Interviewer: What surface does this antibody cover?

Designer: A largely helical patch on an RNA-binding protein from Ignavibacteria, where hydrophobic side chains lie among charged ones.

Interviewer: The target sequence is: MHNKFVSIKEALNTNPELSNIRNIVKQSEVVEKFFSVFPEMEKVVTPVRVNKKVLMLKVESSVLRSELKFNESLMVETINKFFNEERVRSVRFAS

The starting antibody Fv is: VH: QVQLVQSGAEVKKPGASVKVSCKASGYISRITGSHWVRQAPGQGLEWMGYIVPFALSEKYNEKFKGKATMTSDTSASTAYMELSSLRSDDTAVYYCARPLNWSRTLHYWGQGTTVTVSS VL: DIVMTQSPSTLSASVGDRVTITCKASQSVMGSLAWYQQKPGKAPKLLISDASTLQSGVPSRFSGSGSGTEFTLTISSLQPDDFATYFCQQALHFPPTFGQGTKLEIK

Computed backbone of the complex, before any changes:
């Protein structure tokens, strides 16, 4: 019987039973790094959460919400390019 | 397809101010902003700052805080940069530029405005 | 501020030569690196974004590579139109910063 020590990082990345935790970490990272991707939006947008690759943004300005919705595909592309991975598929807006 | 046309060359005395304009034609996105870049004679390029009026966002390079003021008239598709308390070492070509998207990589450039400060 | 250092500062070359210009960042800029061409009396022109993405209308003899702290611009077969000054620019950290430039001269 082999005793093998696996780092917490290795267990999180390779253990299939930890898939849900990996997804939660990836989703929170999008929110945490949102203003690294879009520093221009810091005063006018609040990233709320990602769930099943849907990013929720809180935007008080209805005009800005409409402009961002018009540019949804560009926003998604920009986020996924930053992470070099599909992290977001669509964006939804709340007031 | 976007063209940026800047105001003409300026000759100023020390202590004066100057306001450079940059008018965009063609489609410009509201979600991107106007950037300003300085090039002193025979020198490289220095990023000065940006303004994104629609996002109420502006950022200045610390070197130019208090020297440069960026404003915008979105109805005229025109960005402005004002330089105050001019000194001879403010002599440079000033470019406006715009990214294609949410990027600090500058795809579109104005022709530049030469500002000369001499006594 | 992130210091961008280009080498060489001046490069003499002949039409048809393969030319390589190097850009080093004082910290990782990941892939957020652009290359610009500037001719005397003209505004800079974007050649390459994101280290390797060739811009529309830029000849395919231009290519970029690198990530992190080291980047290269390569011109595979130099043409007369290519004699200019080249700048790299990092676009990840505030403020965005440019290299000091590389002047490419005819030999």
């Amino acid at each position: 019987m082999h005793n093998k020590f696996v780092s917490i990082k290795e267990a999180l990345n390779t253990n299939p039973e930890l898939s849900n935790i990996r997804n939660i970490v990836k989703q929170s990272e999008v929110v945490e790094k949102f203003f690294s991707v879009f520093p221009e939006m810091e005063k006018v947008v609040t990233p709320v959460r990602v769930n099943k690759k849907v990013l929720m943004l809180k935007v008080e300005s209805s005009v800005l919400r409409s402009e961002l919705k018009f540019n949804e595909s560009l926003m998604v592309e920009t986020i996924n390019k930053f992470f070099n991975e599909e992290r977001v598929r669509s964006v939804r807006f709340a007031s | 397809q976007v063209q940026l046309v800047q105001s003409g060359a300026e000759v100023k005395k020390p202590g004066a101010s100057v306001k450079v304009s940059c008018k965009a034609s063609g489609y410009i996105s509201r979600i991107t902003g106007s950037h300003w870049v300085r090039q002193a004679p025979g020198q490289g390029l220095e990023w000065m700052g940006y303004i994104v009026p629609f996002a109420l966002s502006e950022k200045y390079n610390e070197k130019f805080k208090g020297k440069a003021t960026m404003t915008s008239d979105t109805s005229a598709s025109t960005a402005y940069m004002e330089l105050s308390s001019l000194r001879s070492d403010d002599t440079a070509v000033y470019y406006c530029a715009r990214p294609l998207n949410w990027s600090r990589t500058l795809h579109y450039w104005g022709q530049g405005t030469t500002v000369t400060v001499s006594s | 501020d992130i210091v961008m250092t280009q080498s060489p500062s001046t490069l003499s070359a002949s039409v048809g030569d393969r030319v390589t210009i190097t850009c080093k960042a004082s910290q990782s800029v990941m892939g957020s690196l652009a290359w610009y061409q500037q001719k005397p009396g003209k505004a800079p022109k974007l050649l390459i974004s994101d280290a390797s993405t060739l811009q529309s209308g830029v000849p395919s003899r231009f290519s970029g590579s690198g990530s992190g702290t080291e980047f290269t611009l390569t011109i595979s077969s130099l043409q007369p139109d290519d004699f200019a000054t080249y700048f790299c620019q990092q676009a990840l950290h505030f403020p965005p910063t440019f290299g000091q430039g590389t002047k490419l001269e005819i030999k």

How should I read the comparisons?

Designer: All structures and binding effects here are computed predictions, not laboratory measurements. H: and L: mark the antibody's heavy and light chains, and target residues have no prefix. Numbering runs sequentially along each chain. Each mutant is made from, and compared with, the best design so far.

Interviewer: What does H:R104V do in CDR-H3?

Designer: It brings a large predicted loss. The arginine only grazes S36, P39 and E40, yet with valine the antibody has no reliable modelled placement. Losing a positive charge near E40 may matter, but such light contacts don't explain the size of the drop.

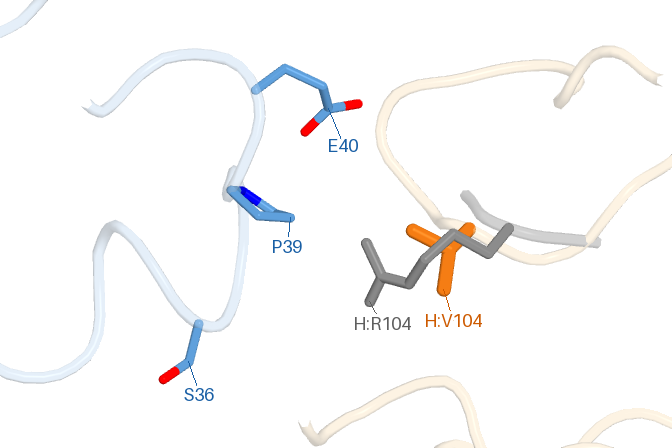
H:R104V near target S36, P39 and E40, with the old side chain gray, the new one orange and target residues blue. The close-ups each come from a single predicted structure, whose polar contacts are dashed; some don't hold up in repeat predictions, and the text doesn't count them.

Interviewer: And H:F54Y, in CDR-H2?

Designer: It ranks about the same. Phenylalanine rests against V63, L64 and E67, while tyrosine, with its added hydroxyl, just brushes V63 and L64. The looser contact has no clear cost in this setting, and H:F54 stays.

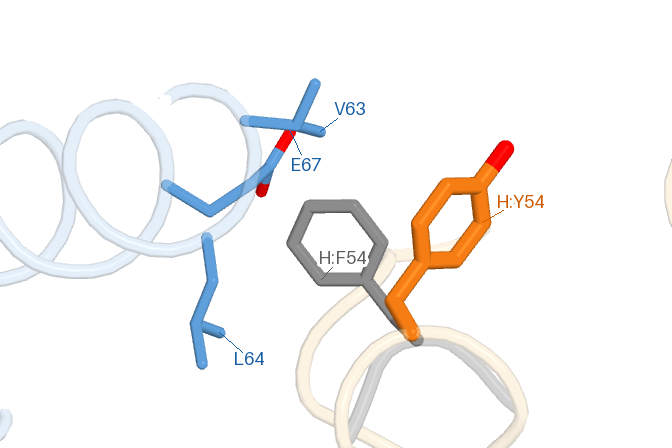
H:F54Y beside target V63, L64 and E67.

Interviewer: What about H:Y50R in the same loop?

Designer: Computed binding is essentially unchanged. Tyrosine lies against E40, whereas arginine hardly reaches P39 or E40. A positive charge looks attractive beside a glutamate, but no salt bridge appears, and the tyrosine is retained.

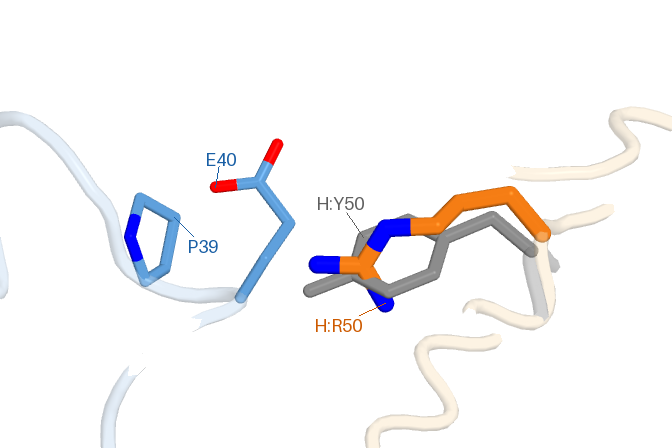
H:Y50R with target P39 and E40.

Interviewer: How does H:I31L fare in CDR-H1?

Designer: It ranks higher and becomes the best design so far. Isoleucine contacts N71; leucine keeps that contact and adds E67 and L68. The two are equal in size, so moving the branch farther from the backbone probably improves the fit against this helix.

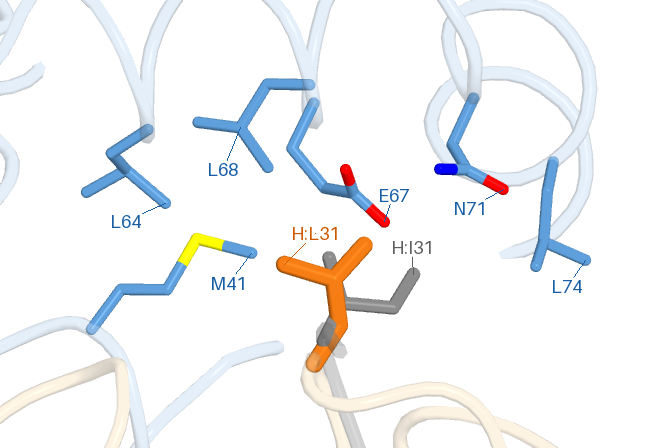
H:I31L among target residues including E67, L68 and N71.

Interviewer: Back in CDR-H2, what happens with H:S57P?

Designer: Computed binding goes down sharply. Serine sits against E40 and hydrogen-bonds to its backbone, while proline contacts V44 instead. H:K59 gains a salt bridge with E42, but L:D50 loses contact with K81. Proline cannot donate a hydrogen bond and also constrains the loop, and either could contribute.

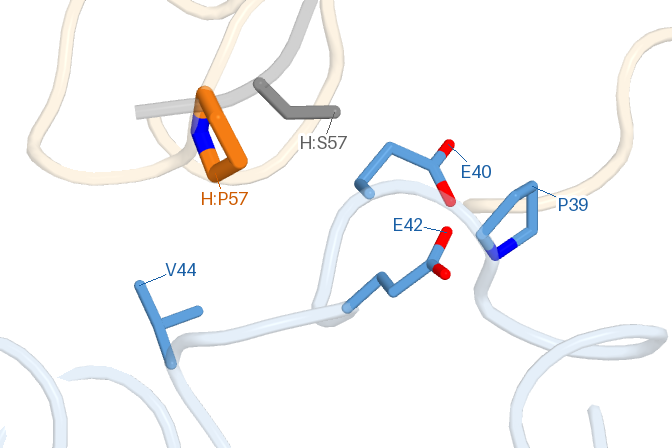
H:S57P near target E40, E42 and V44.

Interviewer: What does H:W102K do in CDR-H3?

Designer: That mutant ranks far lower. Tryptophan nestles among F38, M41, L68, L74 and M75, and with lysine no dependable bound arrangement emerges. These target residues are hydrophobic, so replacing a broad ring with a flexible, charged chain probably sacrifices packing and makes burial costly.

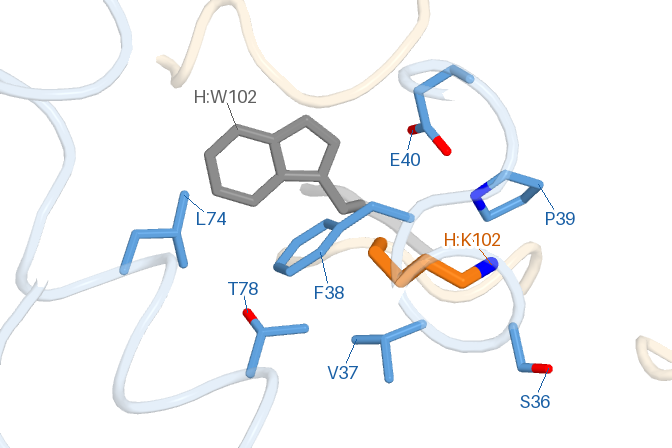
H:W102K with target residues including F38, L74 and T78.

Interviewer: And H:W102F?

Designer: It gives a predicted gain and is carried forward alongside H:I31L. Phenylalanine retains F38, L74 and M75, gives up M41 and L68, and picks up T78. The smaller ring may settle more comfortably here while still offering a flat, nonpolar face.

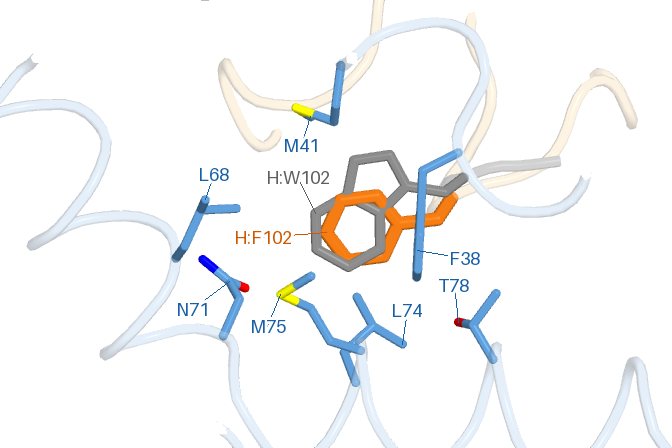
H:W102F among target F38, M41, L68, L74, M75 and T78.

Interviewer: What is the effect of H:L56V in CDR-H2?

Designer: Computed binding goes down. Leucine presses against V44, but the shorter valine only skims K43 and V44, suggesting that reach matters. The contacts of H:F102 with T78 and L:D50 with K81 also disappear.

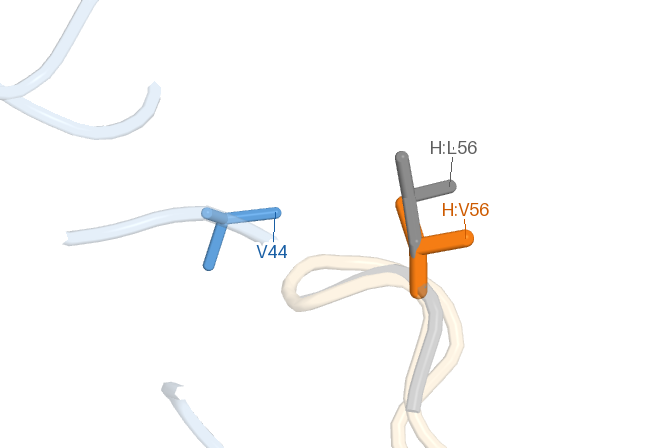
H:L56V beside target V44.

Interviewer: How does H:F102V compare?

Designer: It ranks much lower. Valine keeps the ring's contacts with F38 and L74 but loses M75 and T78. Elsewhere, H:L56 gains K43 and H:F54 loses E67. Being hydrophobic is apparently not enough at H:102, where the side chain also seems to need the size to span the patch.

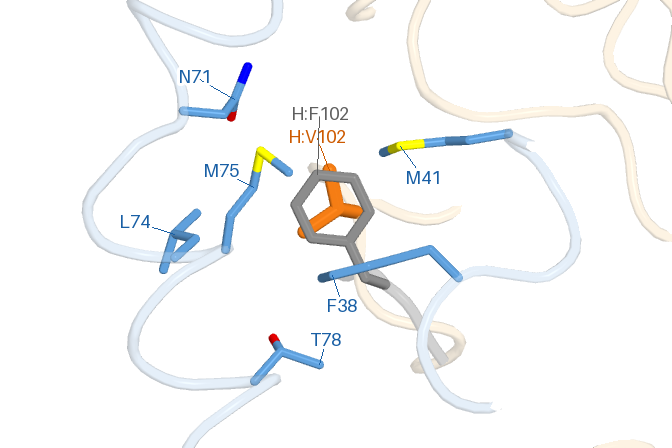
H:F102V with target F38, L74, M75 and T78.

Interviewer: What about aspartate there, H:F102D?

Designer: The predicted loss is large. Where phenylalanine fits against F38, L74, M75 and T78, the mutant yields no trustworthy complex to inspect. A short, charged side chain that prefers water is probably a poor match for this mostly nonpolar surface.

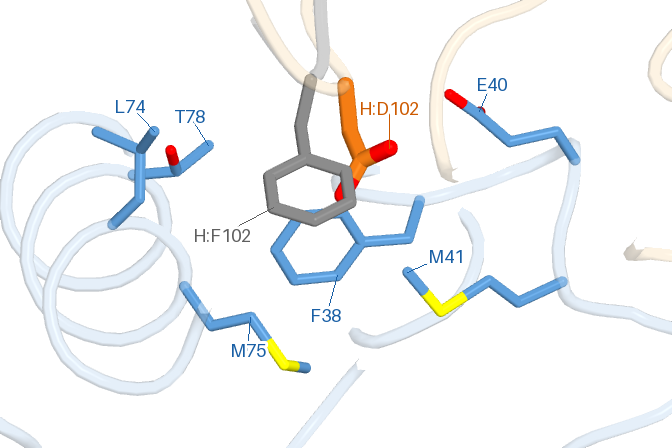
H:F102D near target F38, L74, M75 and T78.

Interviewer: And glutamate, H:F102E?

Designer: Computed binding again goes down steeply, and the antibody's placement is uncertain. Glutamate reaches one carbon farther than aspartate, but it presumably faces the same penalty for bringing charge to the surface the ring covers. H:F102 remains.

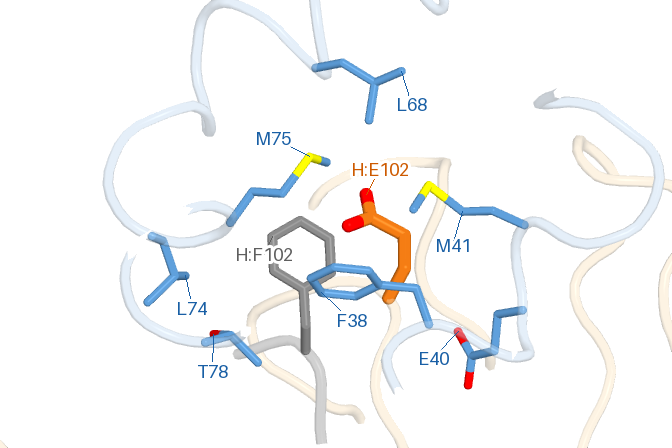
H:F102E near target F38, M41, L74 and M75.

Interviewer: What does H:A55L do in CDR-H2?

Designer: Computed binding goes up, and the mutation joins the best design so far. Alanine makes only glancing contact with E40, M41, K43 and V44. Leucine sits firmly against E40, V44 and L64, so it probably fills space that a methyl group leaves open between the target's loop and helices.

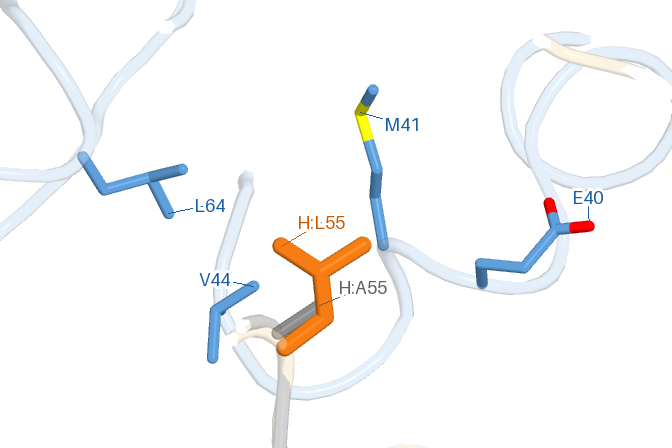
H:A55L among target E40, M41, V44 and L64.

Interviewer: How does H:Y50N turn out?

Designer: It ranks about level, so tyrosine stays. Asparagine replaces the ring's packing against E40 with a hydrogen bond, and H:K59 gains contact with P39 and a salt bridge with E42. Meanwhile, H:S57 loses its bond to the E40 backbone, H:R104 its packing against E40, and L:M30 its contact with F82. These changes may roughly cancel.

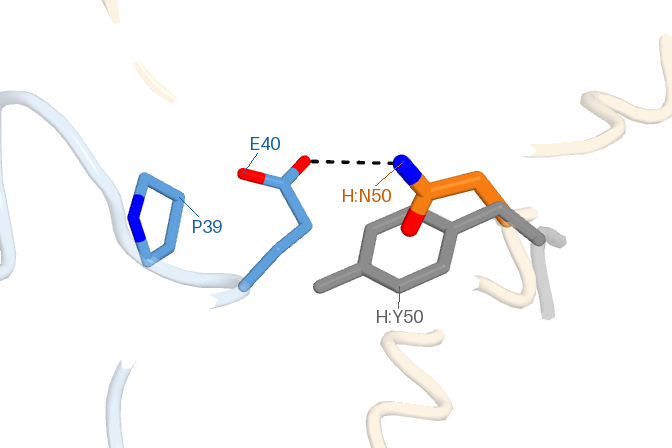
H:Y50N beside target P39 and E40.

Interviewer: What happens with H:S57G?

Designer: There is a predicted loss. Glycine lacks serine's hydrogen bond to the E40 backbone and scarcely meets that residue. H:Y50 now bonds to that backbone and H:L56 reaches K43, but H:R104 loses the packing and salt bridge it has with E40 in the best design so far. Together with proline, this suggests that serine's small polar side chain helps organize the contacts around E40.

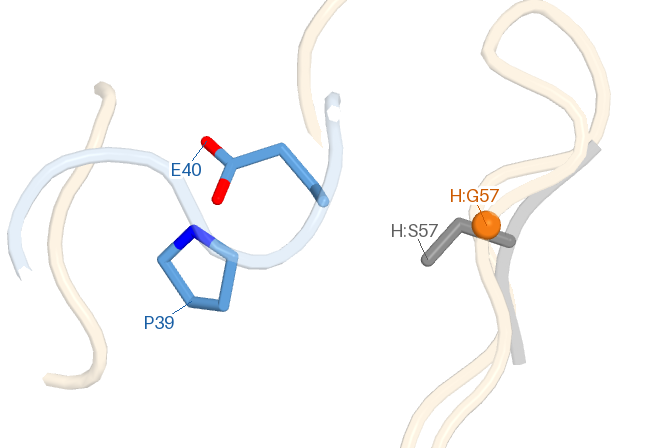
H:S57G with target P39 and E40.

Interviewer: And H:L56F?

Designer: Computed binding holds roughly steady. Leucine leans on V44, while phenylalanine only brushes K43 and V44. Valine has similarly light contacts yet ranks lower, so contacts alone don't explain the difference. Extra bulk seems better tolerated than shortening, and leucine is kept.

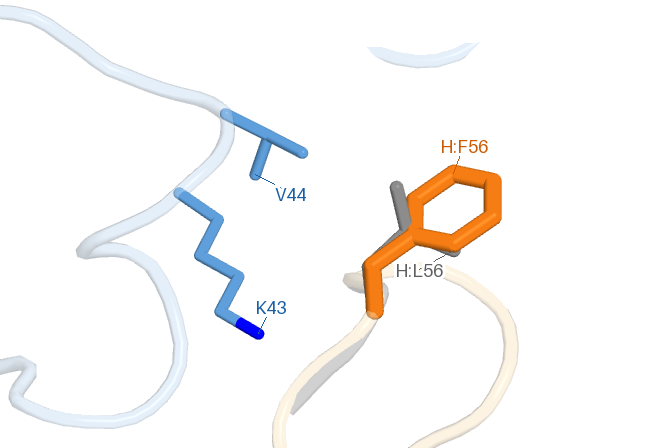
H:L56F beside target K43 and V44.

Interviewer: What does histidine do in CDR-H3, as H:F102H?

Designer: It ranks far lower. In the best design so far, phenylalanine contacts F38, M41, N71, L74, M75 and T78. Histidine keeps only F38 and hydrogen-bonds to E40. H:R104 loses its packing and salt bridge with E40, and L:F94 loses P39, although H:K59 gains a salt bridge with E42. A smaller, polar ring apparently cannot replace the broad hydrophobic contact.

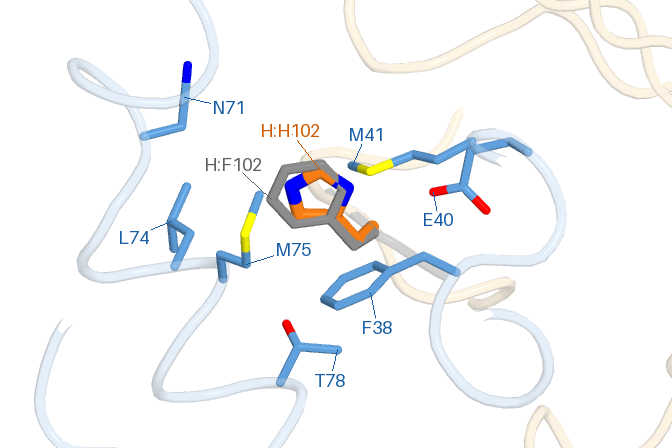
H:F102H among target F38, E40, M41, N71, L74, M75 and T78.

Interviewer: How does H:F54Y behave in the present background?

Designer: This time it ranks lower. Phenylalanine lies against V63, L64 and E67; tyrosine keeps the L64 packing and hydrogen-bonds to E67. H:L31 also loses N71, and H:S57 loses its bond to the E40 backbone. The same mutation is neutral in the starting design, so the intervening changes may leave less room for the hydroxyl, though none can be singled out.

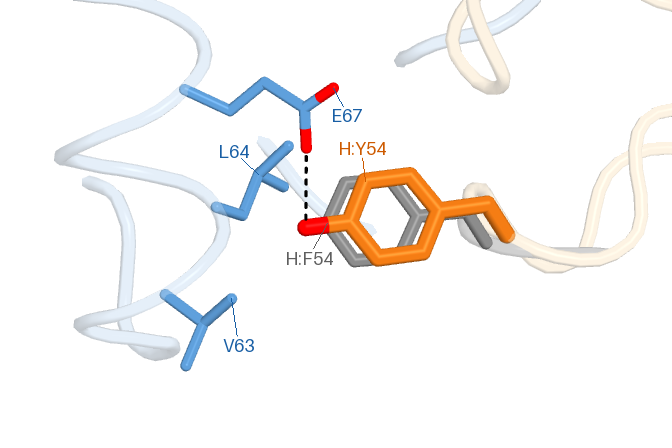
H:F54Y with target V63, L64 and E67.

Interviewer: What about H:L31N in CDR-H1?

Designer: Computed binding goes down. Asparagine trades leucine's packing against E67, L68 and N71 for a hydrogen bond to E67, and H:S57 again loses its bond to the E40 backbone. The polar contact seems not to repay the loss of a well-fitted nonpolar side chain.

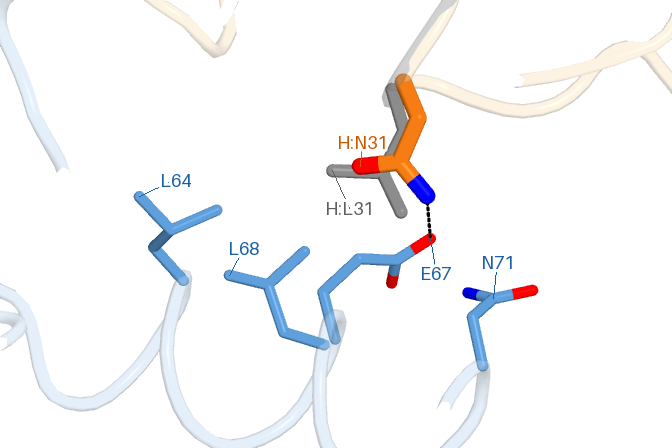
H:L31N near target L64, E67, L68 and N71.

Interviewer: Which design ranks highest overall?

Designer: The one carrying H:I31L, H:A55L and H:W102F. It ranks far higher than the start, and its interface is predicted with confidence.

Its sequence is: VH: QVQLVQSGAEVKKPGASVKVSCKASGYISRLTGSHWVRQAPGQGLEWMGYIVPFLLSEKYNEKFKGKATMTSDTSASTAYMELSSLRSDDTAVYYCARPLNFSRTLHYWGQGTTVTVSS VL: DIVMTQSPSTLSASVGDRVTITCKASQSVMGSLAWYQQKPGKAPKLLISDASTLQSGVPSRFSGSGSGTEFTLTISSLQPDDFATYFCQQALHFPPTFGQGTKLEIK

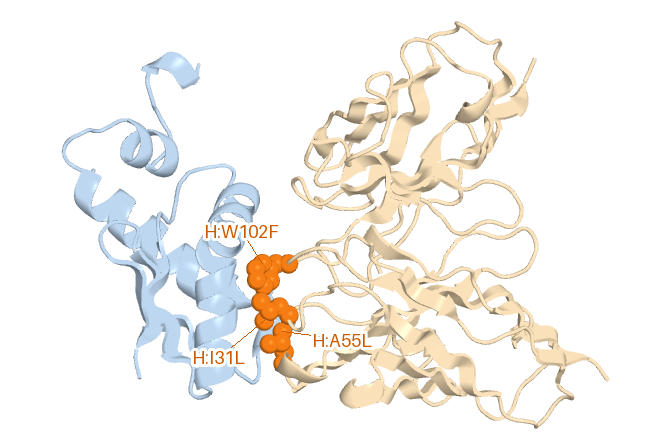
The whole final complex, with the target pale blue, the antibody pale orange and the side chains of H:I31L, H:A55L and H:W102F as orange spheres.

Interviewer: So what does this target want from a binder?

Designer: The predictions favor a nonpolar aromatic ring at H:102, against the patch around F38, M41, L74 and M75, with phenylalanine ahead of tryptophan. Around it, they favor leucine at H:31 against E67, L68 and N71, leucine at H:55 between V44 and L64, and phenylalanine at H:54. Leucine or phenylalanine serves at H:56.

Near E40, they favor serine at H:57 for the backbone hydrogen bond and arginine at H:104 for a salt bridge, while H:50 accepts tyrosine, arginine or asparagine. The modelled interface also pairs H:R30 with E67 and L:D50 with K81, and places L:M30 and L:L92 on F82 and L:F94 on P39, though no mutant tests those positions.

The predictions argue against charged, small or strongly polar residues at H:102, proline or glycine at H:57, and valine at H:56 or H:104. They also disfavor trading close packing for a hydrogen bond at H:31 or H:54.